# Antibody variants against a DUF2188 domain-containing protein

Target sequence: MDESRYVVRIHPEQGGWWVTRPQWSPLRYLREQGALENAELMAKLHCLTTGQPSGVVLDTADGERVVRRYG

Starting antibody Fv, numbered sequentially along each chain: VH: QVQLQQSGPRLVRPSQTLSLTCAISGDSITSSSARDSWIRQSPSRGLEWLGRTGYYKRWYNDYAVSVKSRITVNPDTSRNQFTLQLNSVTPEDTALYYCARAGTPYYDFGDPALDYWGQGTLVTVSS VL: QSALTQPASVSGSPGQSITISCTGTSSDIGNLYDVNWYQQHPDKAPKVLLYEVGIRPSGVSSRFSGSKSGNTASLTISGLQAEDQADYHCSSLTFSNVMVFGGGTKLTVL

Predicted starting complex, target first:
């Protein structure tokens, strides 16, 4: 993932689906779909409001998968 | 089963530091699904969230903009408690202070409702 | 100074329905499941009444319901009862991970 890009990360861990992003504390969602929807919204709004390219990455034991890019 | 018990002084002088403690029973302060906050309430401002601490792989703190320059929330894992430190208080910091926990893992949103509240501590800031 | 605006007071008679509104900016109240409601009786700590806009915890009467449209959340109490006389607070988790409360609404049951 491009180091200049604002990346919202999602990973599963015992007890939920965690969403992390620069400058903010982690958030936990019960279901993957909730984590994905909110992460995409967070990344999209960041791109629209700041102009910084952004994206959503899913981190699993098998590695990273880019879910979405904005900008 | 989770219970929050508050302690601390009820009278603090202007310019001093207000310090309150919240002891947690029935769950660990390091529970990764839990977030522990301080809230205050006054007739003029209603409920006002001040800040929180939470553990997920490391400690994180978030603070309200209005007090960010003066506040620290400190966890203490050995005593299973967390503290509020609010520096440089004025009479406008007089309020009923609560600690509260957002700790229900079944919510489908990151920082859910504050499920558990302490009993409240009325703190007066006065000479 | 509250980020979320609530009416200061609402009143109703037993058996009536009343609605309490909670309005903020899209950055303060724009998340999918971000609005909670608390009931607070005199001299007691607030108690969760609704979470995630309209989900009732166990033990909360179905007379309490919630909805959200745009930047306004609503708490509706049907079949108003004397014990519903209390203060009601809305809260939201903003996109900046800070929690904000409404100014509170005092409900009087006539």
């Amino acid at each position: 993932m491009d180091e200049s890009r604002y990346v919202v990360r999602i990973h599963p861990e015992q007890g939920g689906w965690w969403v992390t992003r620069p400058q903010w504390s982690p958030l936990r969602y019960l279901r993957e779909q909730g984590a994905l929807e909110n992460a995409e919204l967070m990344a999209k709004l960041h791109c629209l409001t700041t102009g910084q390219p952004s994206g959503v990455v899913l981190d699993t034991a098998d590695g990273e998968r880019v879910v979405r890019r904005y900008g | 089963q989770v219970q929050l018990q508050q302690s601390g002084p009820r009278l603090v002088r202007p310019s001093q530091t207000l310090s309150l403690t919240c002891a947690i029973s029935g769950d660990s302060i390091t529970s990764s699904s839990a977030r522990d906050s301080w809230i205050r309430q006054s007739p003029s401002r209603g409920l006002e969230w001040l800040g929180r601490t939470g553990y997920y792989k490391r400690w994180y703190n978030d603070y309200a903009v209005s007090v960010k320059s003066r506040i620290t929330v400190n966890p203490d894992t050995s005593r299973n408690q967390f503290t509020l430190q609010l520096n440089s208080v004025t009479p406008e910091d007089t309020a009923l202070y609560y600690c509260a926990r957002a700790g229900t893992p079944y919510y489908d949103f990151g920082d859910p409702a504050l499920d558990y509240w302490g009993q409240g501590t009325l703190v007066t800031v006065s000479s | 100074q509250s980020a979320l605006t609530q009416p200061a007071s609402v009143s109703g008679s037993p058996g009536q329905s009343i609605t309490i509104s909670c309005t903020g900016t899209s950055s303060d109240i724009g998340n999918l499941y971000d609005v909670n409601w608390y009931q607070q009786h005199p001299d007691k700590a607030p108690k969760v009444l609704l979470y995630e806009v309209g989900i009732r915890p166990s033990g909360v009467s179905s007379r309490f319901s919630g909805s959200k449209s745009g930047n306004t959340a609503s708490l509706t109490i049907s079949g108003l009862q004397a014990e519903d006389q209390a203060d009601y607070h809305c809260s939201s988790l903003t996109f900046s991970n800070v929690m904000v409360f409404g100014g509170g609404t005092k409900l009087t049951v006539l």

All structures and binding changes described here were computed by a predictive model, not measured.

## CDR-H2 and the light-chain edge

The first step was heavy-chain Y56L, in CDR-H2. The tyrosine had hydrogen-bonded to target H11 and E13 and lain against W18 and P26. The model classed the mutation as affinity-reducing. It could not place this variant reliably, so there were no contacts to explain the loss.

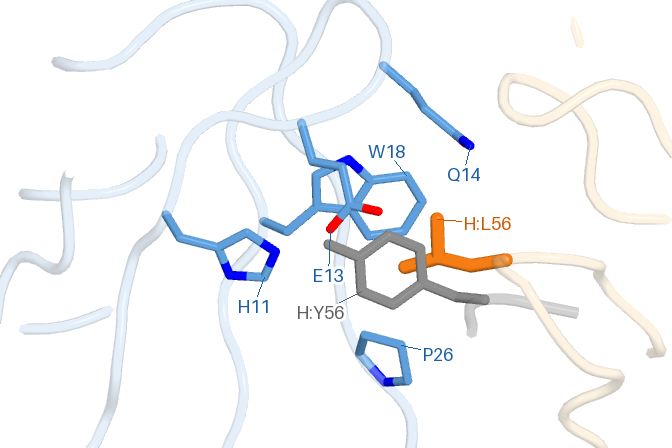
Heavy-chain Y56L with target H11, E13, Q14, W18 and P26, the old side chain in gray, the new in orange and target residues in blue. Throughout, dashed lines are the polar contacts of just the one model drawn; some don't hold up in repeat predictions, and the text doesn't count them.

Light-chain N31M changed a CDR-L1 residue that only grazed target N38 and L41. Binding was expected to hold. The methionine reached target M42 and a few contacts shifted elsewhere, apparently to no net benefit, so the starting design stayed.

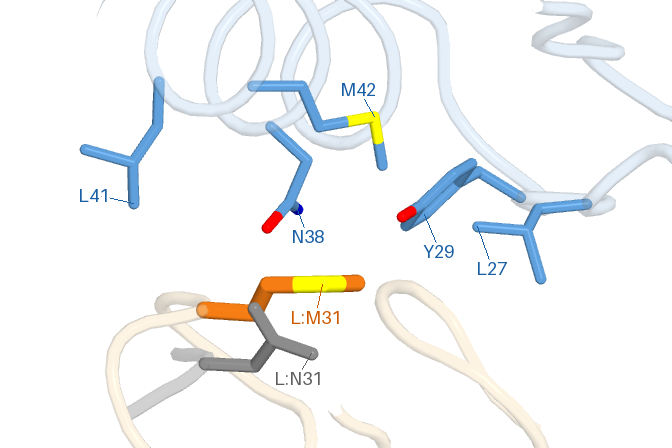
Light-chain N31M with target L27, Y29, N38, L41 and M42.

Heavy-chain G54F replaced a CDR-H2 glycine that had no lasting contact with the target. Predicted affinity improved, making this the best design so far. The ring settled against target S25 and P26, probably filling empty space, and proline is a good partner for an aromatic face.

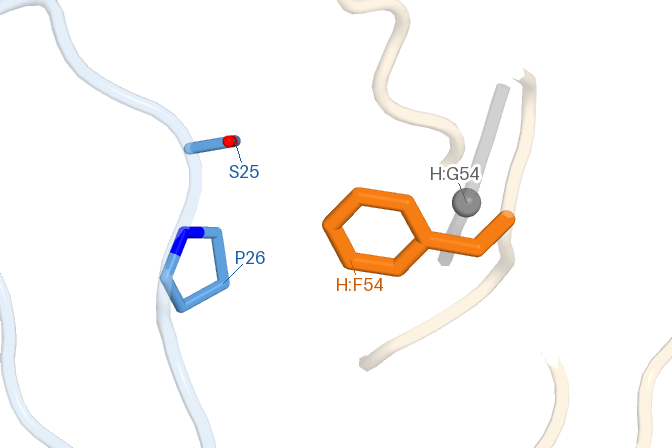
Heavy-chain G54F with target S25 and P26.

The next step combined heavy-chain Y56R and K57Q with light-chain F95L. The tyrosine had bonded to target H11 and E13, the lysine had formed a salt bridge with E13, and the phenylalanine had covered helix residues L41, M42 and L45. The set was predicted to be affinity-reducing and was dropped. In a shifted pose, the arginine took over the salt bridge, but the H11 bond was gone, the glutamine found no partner and the leucine missed L45. No single mutation could be blamed.

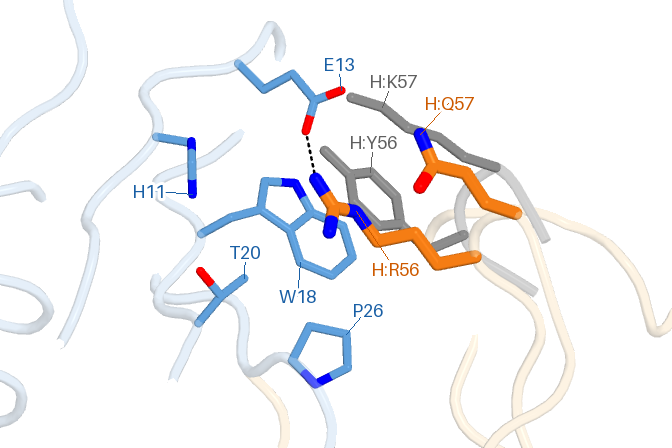
Heavy-chain Y56R and K57Q with target H11, E13, W18, T20 and P26.

Heavy-chain F54D exchanged the ring on target S25 and P26 for a carboxylate. The model expected binding to fall sharply, and the phenylalanine stayed. No dependable pose emerged, but with both glycine and aspartate faring worse, this site seemed to prefer a large nonpolar surface.

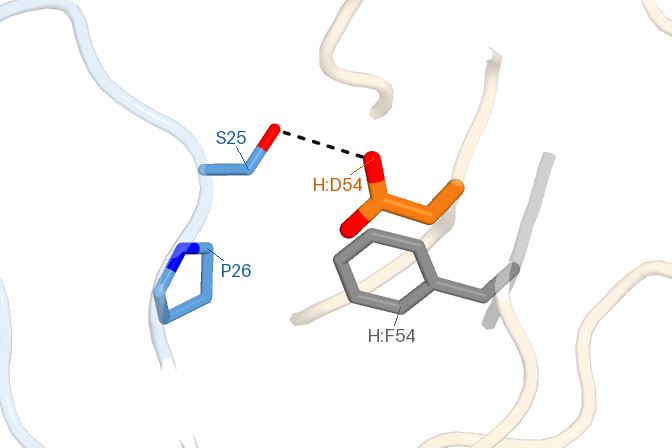
Heavy-chain F54D with target S25 and P26.

## Around target R28 and R31, and the flanking contacts

Heavy-chain F109L and P112N, in CDR-H3, came with light-chain G54Y, in CDR-L2. Of the old residues only the phenylalanine had a steady contact, with target G34. Computed affinity improved, and all three were carried forward. The leucine just brushed target L30, the tyrosine brushed R31, and the asparagine had no stable partner. The gain may have been indirect: target R28 acquired a salt bridge with heavy-chain D108 and a backbone hydrogen bond with heavy-chain S33, though it also neared the positive heavy-chain R35.

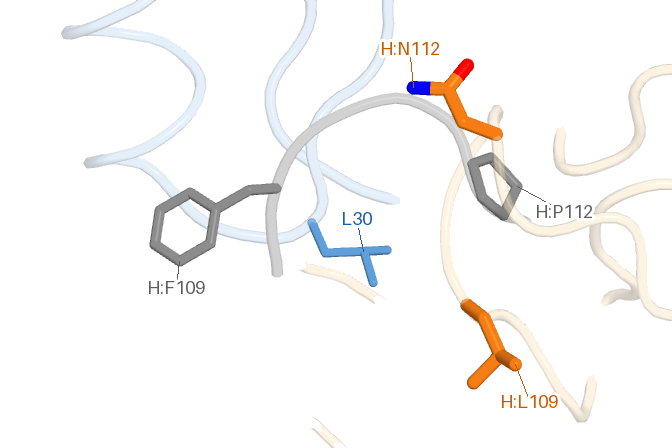
Heavy-chain F109L and P112N with target L30, the old binder laid onto the new pose.

Heavy-chain R35S and Y60F then altered that arginine near target R28 and a tyrosine resting on target S25 and P26. The model classed the pair as affinity-neutral, and it was not kept. Phenylalanine preserved the packing, suggesting that the hydroxyl mattered little. Any relief of charge repulsion may have been offset by losing the bond between heavy-chain S33 and target R28.

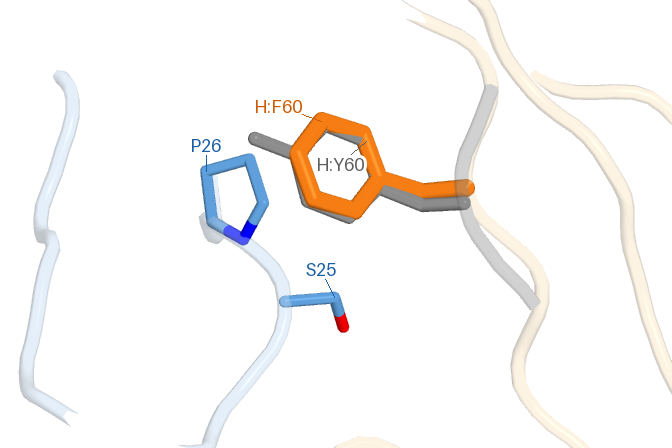
Heavy-chain Y60F with target S25 and P26.

Light-chain Y54L replaced the tyrosine that skimmed target R31. Binding was expected to fall, so the tyrosine remained. Leucine made no persistent contact, and target R28 lost its bonds to heavy-chain S33, D108 and D111. The ring perhaps helped hold the antibody in a favorable orientation.

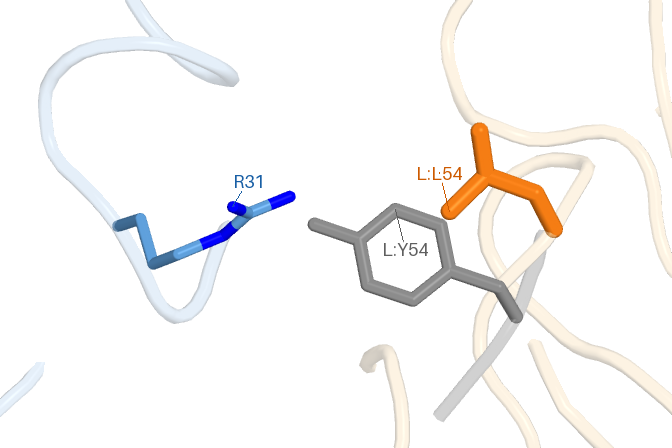
Light-chain Y54L with target R31.

Heavy-chain S33Q was paired with light-chain F95V. The serine had a backbone hydrogen bond with target R28, while the phenylalanine had one with target R21 and lay on L41, M42 and L45. Predicted affinity improved, and this became the best design so far. Both new residues kept the same partners, so the contacts did not explain the gain.

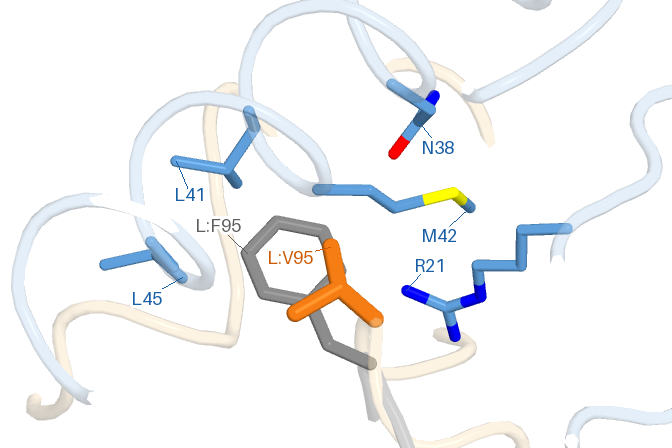
Light-chain F95V with target R21, N38, L41, M42 and L45.

Heavy-chain G110I added a branched side chain where CDR-H3 lightly touched target R28 and L30. The prediction was affinity-reducing, and the glycine stayed. Isoleucine hardly met target R28, which lost its salt bridges to heavy-chain D108 and D111. The loop may have needed glycine's small size or flexibility.

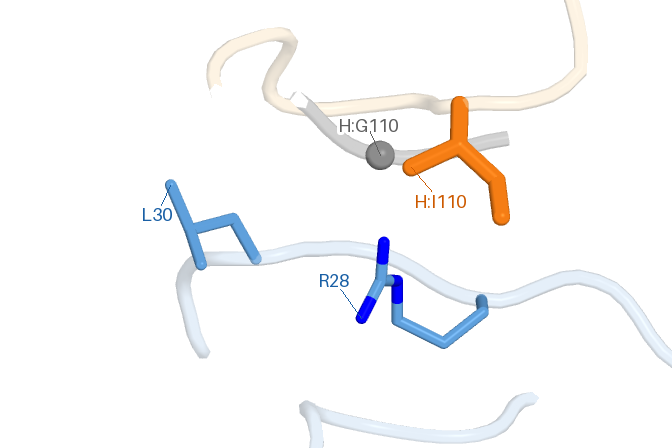
Heavy-chain G110I with target R28 and L30.

Heavy-chain Y56V revisited the tyrosine spanning target H11, E13, W18 and P26. The model expected binding to hold, and the mutation was not adopted. Valine retained only the W18 contact, so the tyrosine's hydrogen bonds looked dispensable here. Leucine's earlier loss could have reflected its shape or the different surrounding sequence.

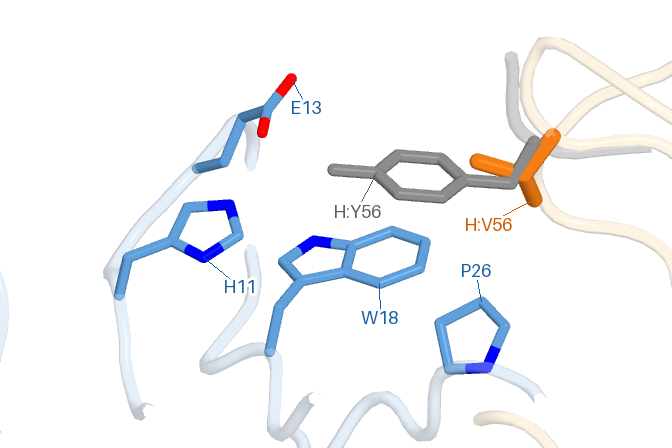
Heavy-chain Y56V with target H11, E13, W18 and P26.

Heavy-chain D111S changed a CDR-H3 aspartate that lay against target R28, paired with its charge and hydrogen-bonded to its backbone. Modelled affinity improved, and the serine was carried forward. It only grazed target L30, and the salt bridge from heavy-chain D108 to target R28 disappeared too. However, heavy-chain S32 and Q33 now hydrogen-bonded to target Q14, so a better seating of CDR-H1 may have outweighed the lost ion pairs.

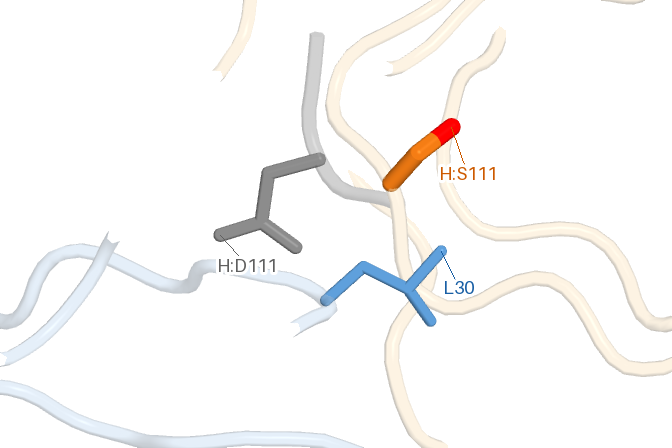
Heavy-chain D111S with target L30, the old binder laid onto the new pose.

## CDR-L1 and CDR-L3

Light-chain G30W and L93E replaced a glycine at the fringe of target L41 and a leucine resting on target L27. The model classed the pair as affinity-reducing, and it was set aside. Tryptophan added little at L41, and glutamate scarcely reached L27. Trading a nonpolar contact for a charge was a plausible cost, though neither mutation was tried alone.

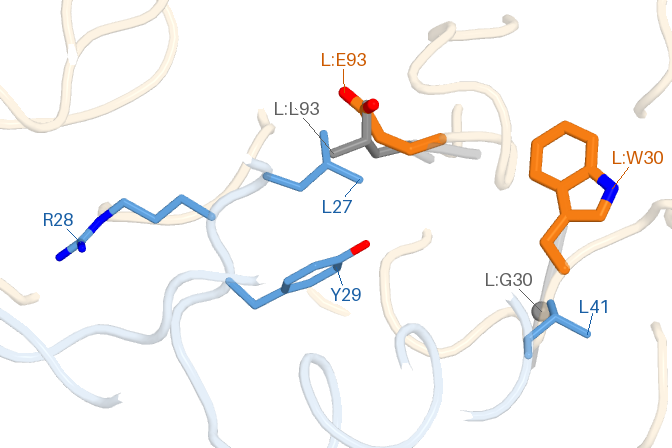
Light-chain L93E and G30W with target L27, R28, Y29 and L41.

Light-chain N97Y changed an asparagine that hydrogen-bonded to target R21 and the backbone of S25 while lying against W24 and L27. Binding was expected to fall steeply, so the asparagine stayed. Tyrosine leaned on target S25 and L27 but made neither hydrogen bond, suggesting that bulk could not substitute for a well-placed amide.

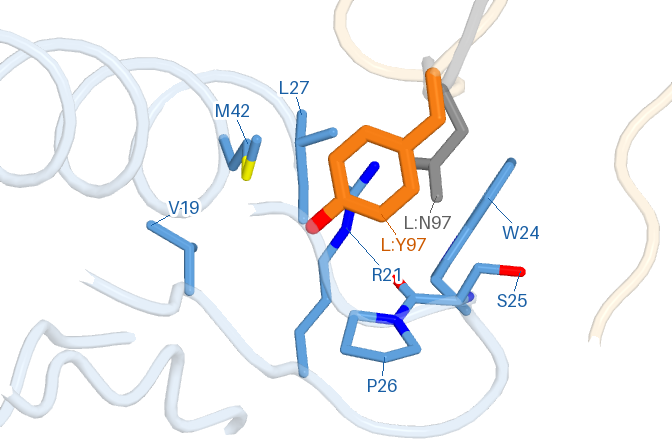
Light-chain N97Y with target V19, R21, W24, S25, P26, L27 and M42.

Light-chain N97V altered the same asparagine, together with light-chain Y33N and heavy-chain N61D. Light-chain Y33 had bonded to target Q33 and covered G34 and E37, and heavy-chain N61 had a backbone hydrogen bond with target S25. Predicted affinity was reduced. Valine kept the packing on target W24 and L27 but neither hydrogen bond. The new asparagine traded the tyrosine's contacts for a backbone bond with target N38, and aspartate only brushed target S25. Any of these could have contributed.

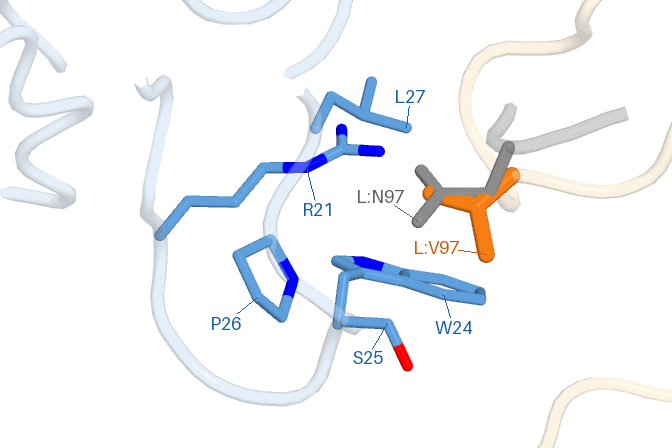
Light-chain N97V with target R21, W24, S25, P26 and L27.

## The whole interface

The best design overall came from the heavy-chain D111S step. It carried heavy-chain S33Q, G54F, F109L, D111S and P112N with light-chain G54Y and F95V. Its interface was confidently modelled, and its predicted binding was far better than at the start.

Final sequence: VH: QVQLQQSGPRLVRPSQTLSLTCAISGDSITSSQARDSWIRQSPSRGLEWLGRTFYYKRWYNDYAVSVKSRITVNPDTSRNQFTLQLNSVTPEDTALYYCARAGTPYYDLGSNALDYWGQGTLVTVSS VL: QSALTQPASVSGSPGQSITISCTGTSSDIGNLYDVNWYQQHPDKAPKVLLYEVYIRPSGVSSRFSGSKSGNTASLTISGLQAEDQADYHCSSLTVSNVMVFGGGTKLTVL

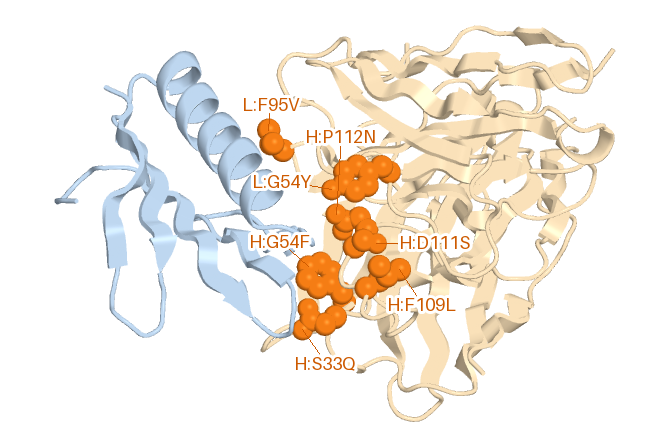
The final complex, with the target pale blue, the binder pale orange and side chains that differ from the start as orange spheres.

The predictions favored a binder that gripped the target's W24 to L27 stretch with both chains. That meant an aromatic ring at heavy-chain 54 against target P26, tyrosine or phenylalanine at heavy-chain 60, asparagine at light-chain 97 bonding to target R21 and S25, and probably a nonpolar residue at light-chain 93 on target L27. On the target helix, the favored design used tyrosine at light-chain 33 and valine at light-chain 95, though neither was tested in isolation.

Near target R28 and R31, the predictions preferred tyrosine to leucine at light-chain 54, and small residues in CDR-H3: glycine at heavy-chain 110 and serine at 111, with polar CDR-H1 side chains reaching target Q14. Heavy-chain 56 accepted tyrosine or valine against target W18, although leucine fared worse in the starting design. The clearest things to avoid were aspartate at heavy-chain 54 and a bulky ring in place of the amide at light-chain 97.